User: The target is a DUF721 domain-containing protein from Bacteroidales: MKRFNTEGISDILGKFLREEGLEIPLLEHRALRAWPEVMGQAIARYTSDLRIRNGILYVKVSSAPLRQNLQMAHKSIADKINNHVGSHVLTDVRMV

The starting nanobody is: EVQLVESGGGLVQAGGSLRLSCVASGIDSRLPALAWYRQPPGNERDWVATILKSFIFLADSVKGRFTVSRDNAKNTLYLQMNSLEPEDTATYYCWDIINSIWGQGTLVTVSS

Here is the predicted structure of the unmutated complex.
């Protein structure tokens, strides 16, 4: 699938993906790729095993204090990822 | 080998303001995850605020009165405390969440 400009062609592609049942997997892929951009590389370095299930992004965090603090930010992180993707992909983020 | 040094504490009357500083030094002292805690006399440390990259979270007890900011060029985290109350009397600590490093603390005393 070729990349297109952002406005008219993106809308057409979005409609096509919704009709074919592919929009959610694409949006989830974009959300996973957004994690290091939203959180920055220093924090992302301590995270792994990112997966989305039922609109919830699960992130394994190797530092227990960081995990607890990221969990406090879970709704804000979900909002920032959704804004980055341009769609309401995530309802929540969970740190494990 | 990061070190954190707090400053700016002191004696202030209720309703007053103080700005606390936490200066990070040492190798790789640009810290993405920092927190403010406070320990009232005779009590355990209480969470005050956290900064994670650009996300700022405040304890409900200080919302609207305290704000957090930082100056990356100076590797300094700030806690601006306004409308201080005697219940805010505590030693305030800066904490590097990832490396589990505490500063030495700075005493804030709020008199009525």
């Amino acid at each position: 699938m070729k990349r297109f400009n952002t406005e008219g062609i993106s809308d057409i592609l979005g409609k096509f993906l919704r009709e074919e049942g592919l929009e959610i997997p694409l949006l989830e892929h974009r959300a996973l790729r957004a994690w290091p951009e939203v959180m920055g590389q220093a924090i992302a370095r301590y995270t792994s095993d990112l997966r989305i299930r039922n609109g919830i992004l699960y992130v394994k965090v190797s530092s227990a204090p960081l995990r607890q603090n990221l969990q406090m930010a879970h709704k804000s992180i979900a909002d920032k990822i959704n804004n980055h993707v341009g769609s309401h992909v995530l309802t929540d983020v969970r740190m494990v | 080998e990061v070190q954190l040094v707090e400053s700016g504490g002191g004696l202030v009357q209720a309703g007053g303001s103080l700005r606390l500083s936490c200066v990070a030094s040492g190798i790789d002292s640009r810290l993405p995850a920092l927190a403010w805690y406070r320990q009232p006399p005779g009590n355990e440390r209480d969470w005050v605020a956290t900064i994670l990259k650009s996300f700022i979270f405040l304890a409900d007890s200080v919302k609207g009165r305290f704000t957090v900011s930082r100056d990356n060029a100076k590797n300094t985290l700030y806690l601006q405390m306004n409308s201080l109350e005697p219940e805010d009397t505590a030693t305030y600590y800066c904490w590097d969440i990832i490396n589990s490093i505490w500063g030495q603390g700075t005493l804030v005393t709020v008199s009525s």

Where do they meet?

Advisor: The site is mostly helical, spanning target residues E37 to Y46 and P65 to K80. The binder reaches it through all three CDRs and framework residue W47. Numbering is sequential along each chain. All structures and binding outcomes here are computed predictions, not measurements.

User: What happens if the binder changes K to L at position 53 and F to K at position 57?

Advisor: The variant ranks lower, with no reliable pose. In CDR2, K53 hydrogen-bonds to the target backbone at E37 and V38, and F57 lies against target A73 and S76. Leucine has no side-chain donor and lysine replaces a ring with a charge, so either could hurt.

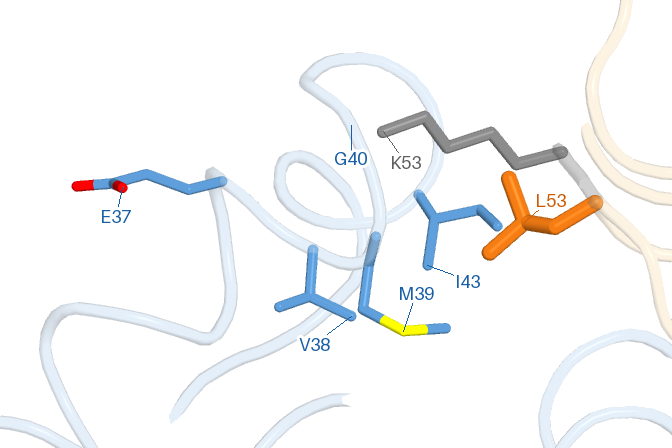
K to L at position 53 near target E37 to G40, with the old side chain gray, the new one orange and target residues blue. Here and below, any dashes link polar atoms that lie close in one sampled model; a bond that most other predictions lack is treated as absent in the text.

User: And S to D at position 54 with F to N at position 55?

Advisor: This also ranks lower, and its placement is uncertain. S54 only grazes target K80, but F55 nestles among target V38, M39, S76, I77 and K80. A small polar asparagine probably suits that largely greasy patch poorly.

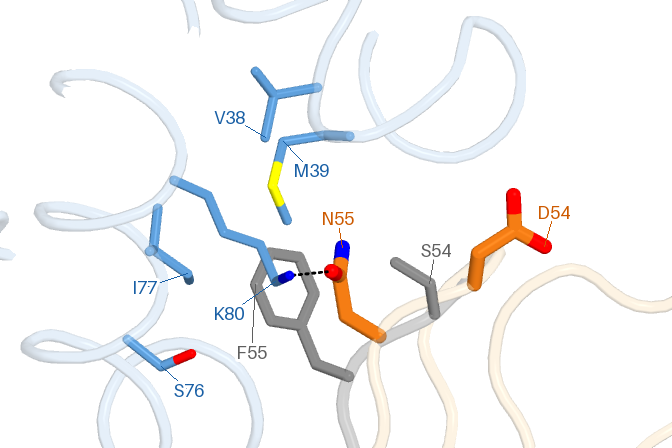
The mutations at positions 54 and 55, near target V38, M39 and K80.

User: How about P to L at position 32, A to N at position 33 and I to W at position 97?

Advisor: It falls below the start, without a dependable pose. In CDR1, P32 touches target A42 and I43, and A33 brushes L66. CDR3's I97 meets target P65, L66 and N69. All the replacements are larger, so crowding is plausible.

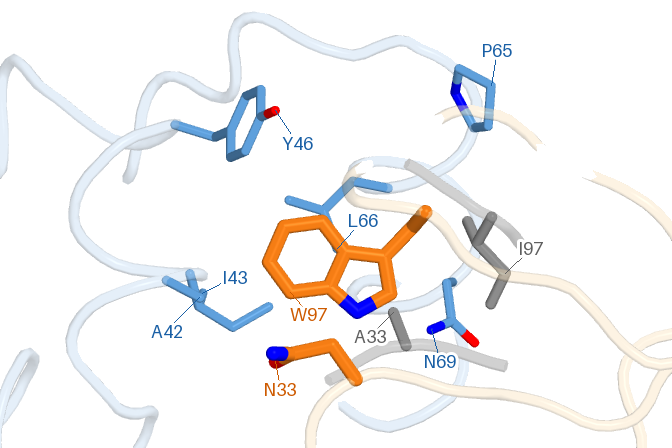
The mutations at positions 33 and 97, near target I43, P65 and L66.

User: T to V at position 50 and I to L at position 98?

Advisor: The ranking drops, and the pose is unresolved. T50 hydrogen-bonds to target N69, while I98 rests on target Y46 and L66. Valine keeps threonine's shape but lacks its hydroxyl, which may be the cost.

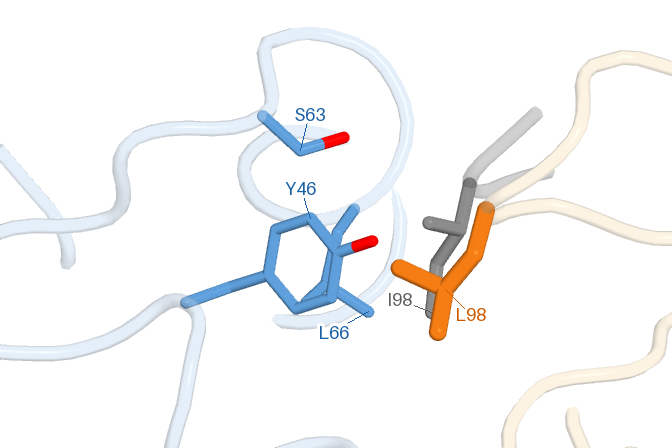
I to L at position 98, beside target Y46 and L66.

User: What about F to W at position 55, again with I to L at position 98?

Advisor: It ranks about level with the start. W55 keeps target V38, M39 and K80 but loses S76 and I77, and binder K53 loses its hydrogen bonds. L98 adds target A42, so gains and losses may cancel.

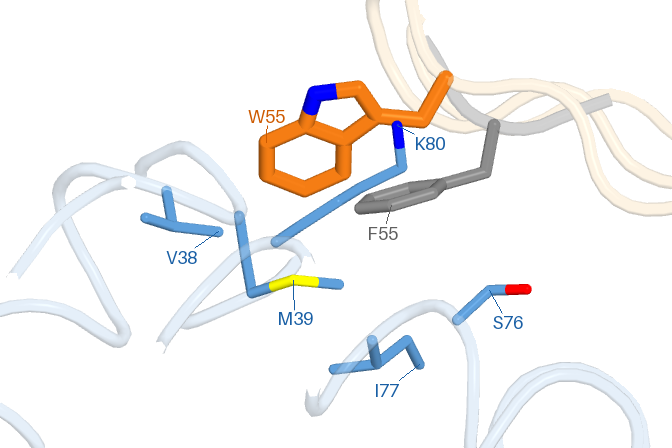
F to W at position 55, among target V38, M39, S76, I77 and K80.

User: L to Y at position 58 and S to Q at position 100?

Advisor: This ranks higher and becomes the running best. Position 58 has no lasting target contact with either residue. The longer Q100 settles against target P65, which serine only skims, while binder W95 loses that contact. Glutamine's reach may help, though the mutations are not tested separately.

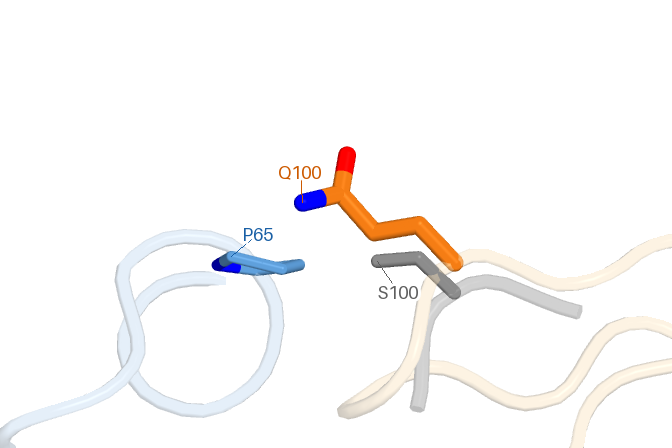
S to Q at position 100, beside target P65.

User: On that design, R to F at position 30, S to R at position 54 and I to V at position 97?

Advisor: It ranks far lower, with no trustworthy pose. R30 has no stable target contact, but S54 now hydrogen-bonds to target K80, which could repel arginine. Valine also shortens the side chain covering target P65 and N69.

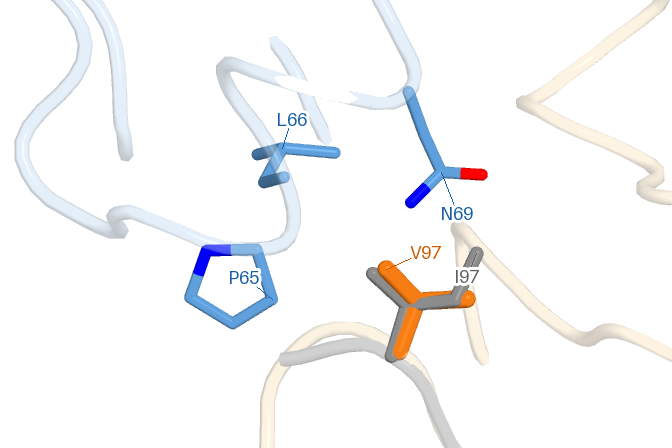
I to V at position 97, overlaid on the earlier pose near target P65, L66 and N69.

User: P to E at position 32 with I to L at position 98?

Advisor: The pair ranks higher, making a new running best. E32 keeps target A42 and I43, adds G40 and hydrogen-bonds to the A42 backbone, which proline's side chain cannot do. L98 adds A42 as well. Binder A33, W95 and I97 gain target I43, P65 and L66 respectively, suggesting a snugger fit.

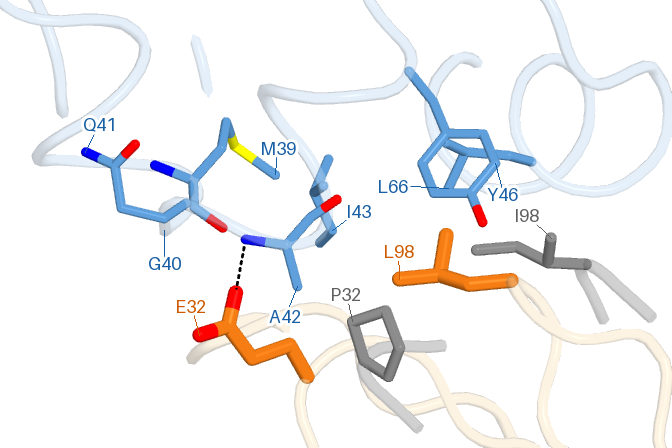
The mutations at positions 32 and 98, near target G40, A42, I43 and Y46.

User: L to G at position 52, S to V at position 54 and N to R at position 99?

Advisor: The rank is essentially unchanged, so the running best stands. Glycine gives up leucine's contacts with target N69 and L70, and the pose shifts. V54 leans on target M39 and hydrogen-bonds to K80 through its backbone. Binder Y37 gains a hydrogen bond to target N69, while F55 trades target V38 and S76 for I43. Position 99 stays off the interface.

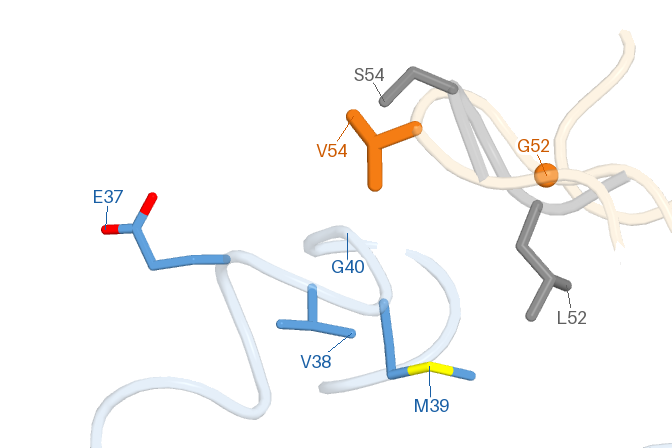
The mutations at positions 52 and 54 near target E37 to G40, with the old binder overlaid on the new pose.

User: A to V at position 33 and L to V at position 34?

Advisor: That ranks lower. V33 touches target I43 as alanine does, and neither residue at position 34 engages the target. Binder E32 stops packing against target A42, perhaps because CDR1 is nudged.

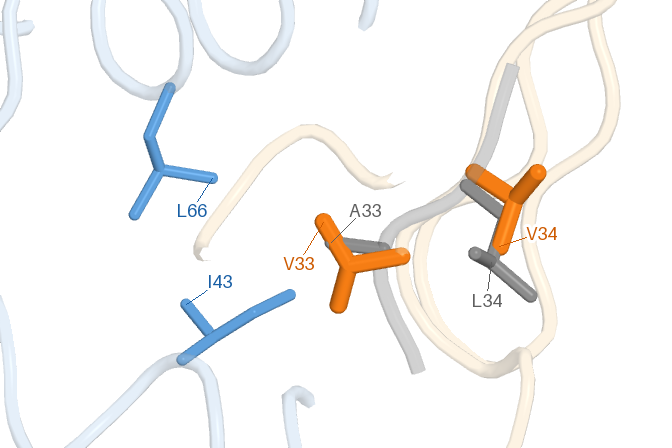
The mutations at positions 33 and 34, near target I43 and L66.

User: S to E at position 54 and L to S at position 98?

Advisor: The variant ranks much lower and cannot be placed reliably. Glutamate might pair with target K80, as S54 does by hydrogen bonding, but no benefit shows. Serine probably leaves target A42, Y46 and L66 without leucine's hydrophobic cover.

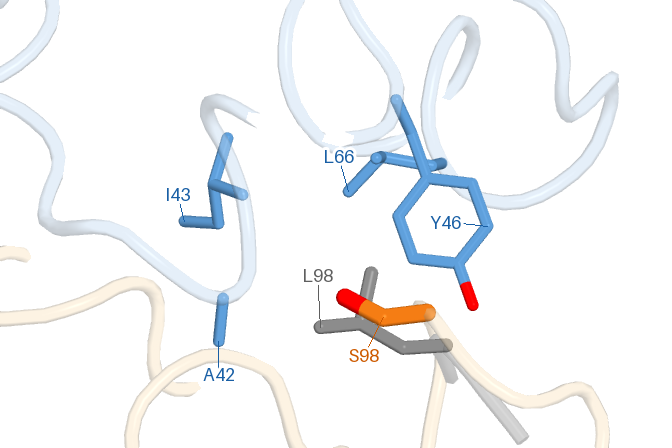
L to S at position 98, near target A42, Y46 and L66.

User: R to S at position 30, A to V at position 33 and S to V at position 54?

Advisor: It lands far below the running best. Position 30 remains out of contact and V33 keeps target I43, but binder E32 again slips off target A42. V54 forfeits serine's hydrogen bond and only grazes target V38 and K80, apparently gaining little in exchange.

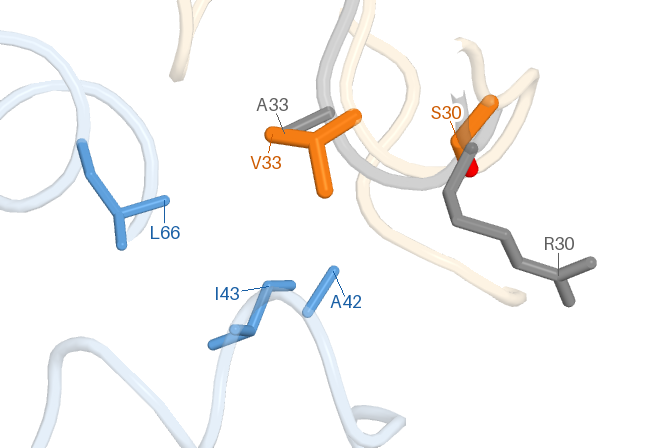
The mutations at positions 30 and 33, near target A42, I43 and L66.

User: A to V at position 33, L to G at position 52 and S to V at position 54?

Advisor: This ranks higher and takes over as the running best. The pose shift returns: G52 releases target N69 and L70, while V54 meets target M39 and bonds to K80 through its backbone. Framework residues Y37 and W47 gain target N69 and A73 respectively, and V33 holds I43. Removing leucine's bulk may let the valines seat well, since they rank far lower alongside L52 and S30.

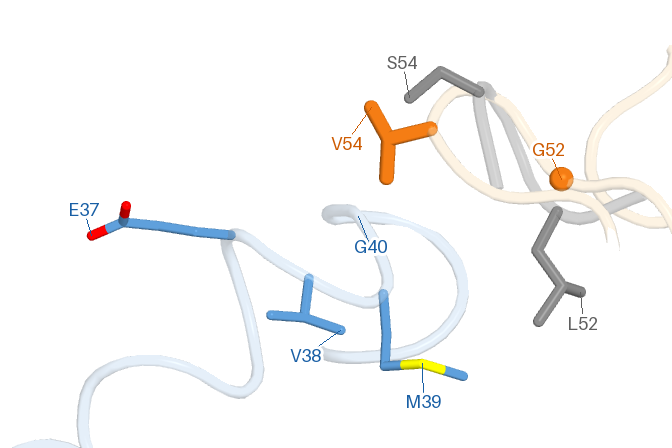
The mutations at positions 52 and 54 near target E37 to G40, with the old binder superposed on the new pose.

User: From there, E to L at position 32 and F to M at position 55?

Advisor: The ranking falls steeply, and no clear pose emerges. E32 touches target A42, and F55 lies against target M39, I43 and K80. Flexible methionine may fill that space less well than a flat ring, though leucine could share the blame.

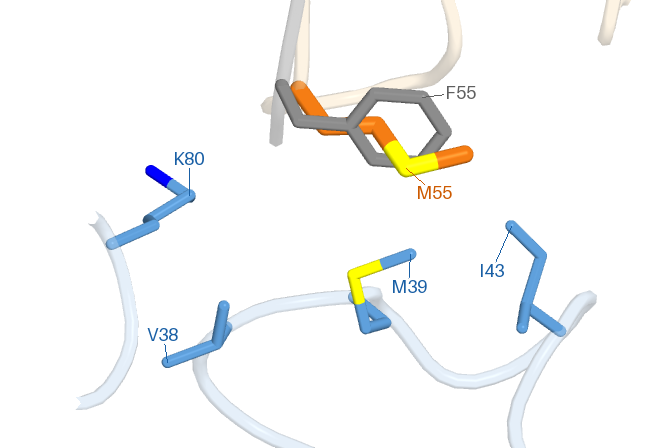
F to M at position 55, overlaid on the earlier pose near target M39, I43 and K80.

User: V to M at position 33, V to N at position 54 and L to Q at position 98?

Advisor: It ranks lower. M33 adds target L66 to I43. N54 exchanges target M39 and K80 for a hydrogen bond to the E37 backbone, and Q98 hydrogen-bonds to target Y46 instead of covering Y46 and L66. Binder E32 loses target A42. The new bonds seem not to repay the lost packing.

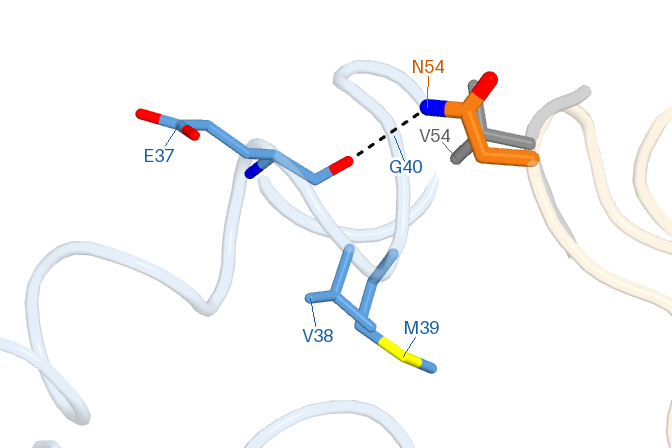
V to N at position 54, near target E37 to G40.

User: V to M at position 33, V to A at position 54 and F to M at position 57?

Advisor: This ranks far lower, with its pose in doubt. V33 meets target I43, V54 meets M39, and F57 now spans target M39, A73, S76, I77 and K80. Shrinking position 54 and removing that ring probably weakens the hydrophobic center.

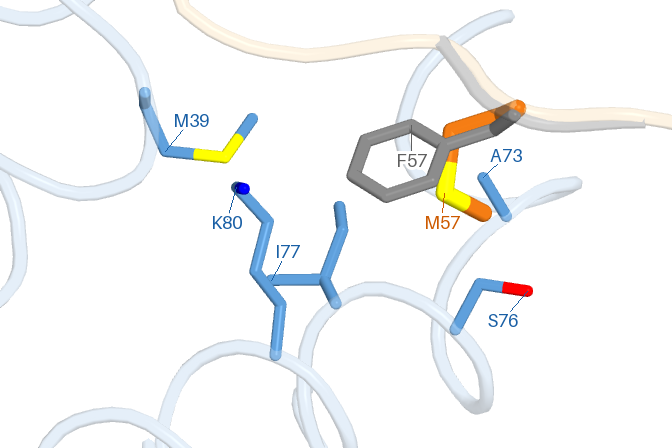
F to M at position 57, overlaid on the earlier pose near target M39, A73 and I77.

User: F to Y at both positions 55 and 57?

Advisor: It ranks much lower too, lacking a credible pose. Both phenylalanines press against target M39 and K80. Tyrosine's hydroxyl may crowd those surroundings or be buried without a partner.

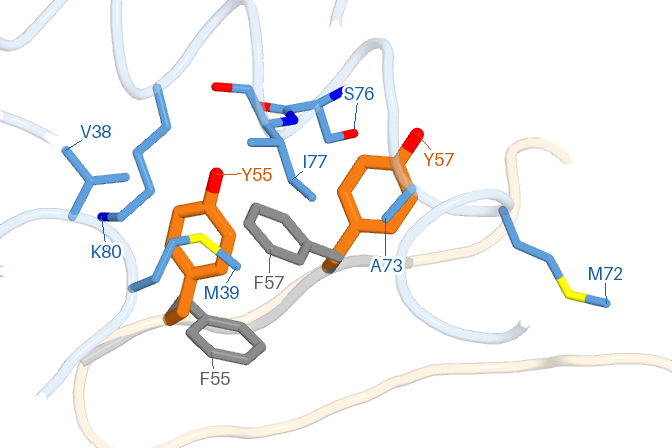
F to Y at positions 55 and 57, overlaid on the earlier pose near target M39, I77 and K80.

User: Which design is best overall?

Advisor: The one carrying E32, V33, G52, V54, Y58, L98 and Q100 ranks far higher than the start and has a confidently predicted interface: EVQLVESGGGLVQAGGSLRLSCVASGIDSRLEVLAWYRQPPGNERDWVATIGKVFIFYADSVKGRFTVSRDNAKNTLYLQMNSLEPEDTATYYCWDILNQIWGQGTLVTVSS

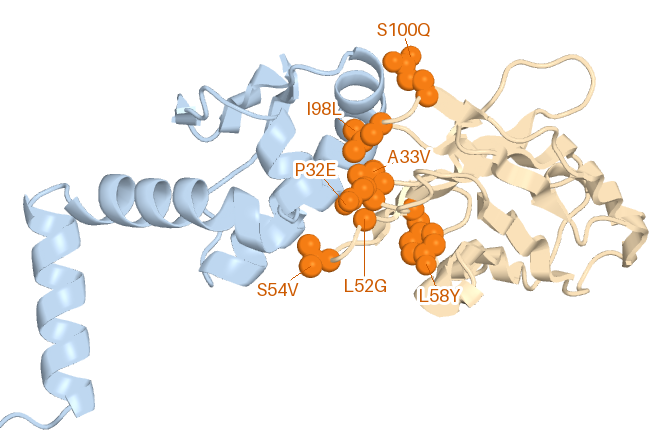
The whole final complex, with the target pale blue, the binder pale orange and side chains that differ from the start as orange spheres.

User: What does this target want from a binder?

Advisor: The predictions favor hydrophobic packing with a few hydrogen bonds. Binder F55 and F57 cover the patch around target M39, I77 and K80, with W47 nearby on target M72 and A73. Binder W95, I97, L98 and Q100 cover target P65, L66 and Y46, while the hydroxyl-bearing T50 and Y37 bond to target N69. Binder E32 and V33 meet target A42 and I43, and the valines at positions 33 and 54 are favored when combined with glycine at 52.

The predictions disfavor variants with polar residues at binder position 98, charges at 54, or replacements for the phenylalanines, although tryptophan at 55 appears tolerated. Every variant combines mutations, so these preferences remain inferences.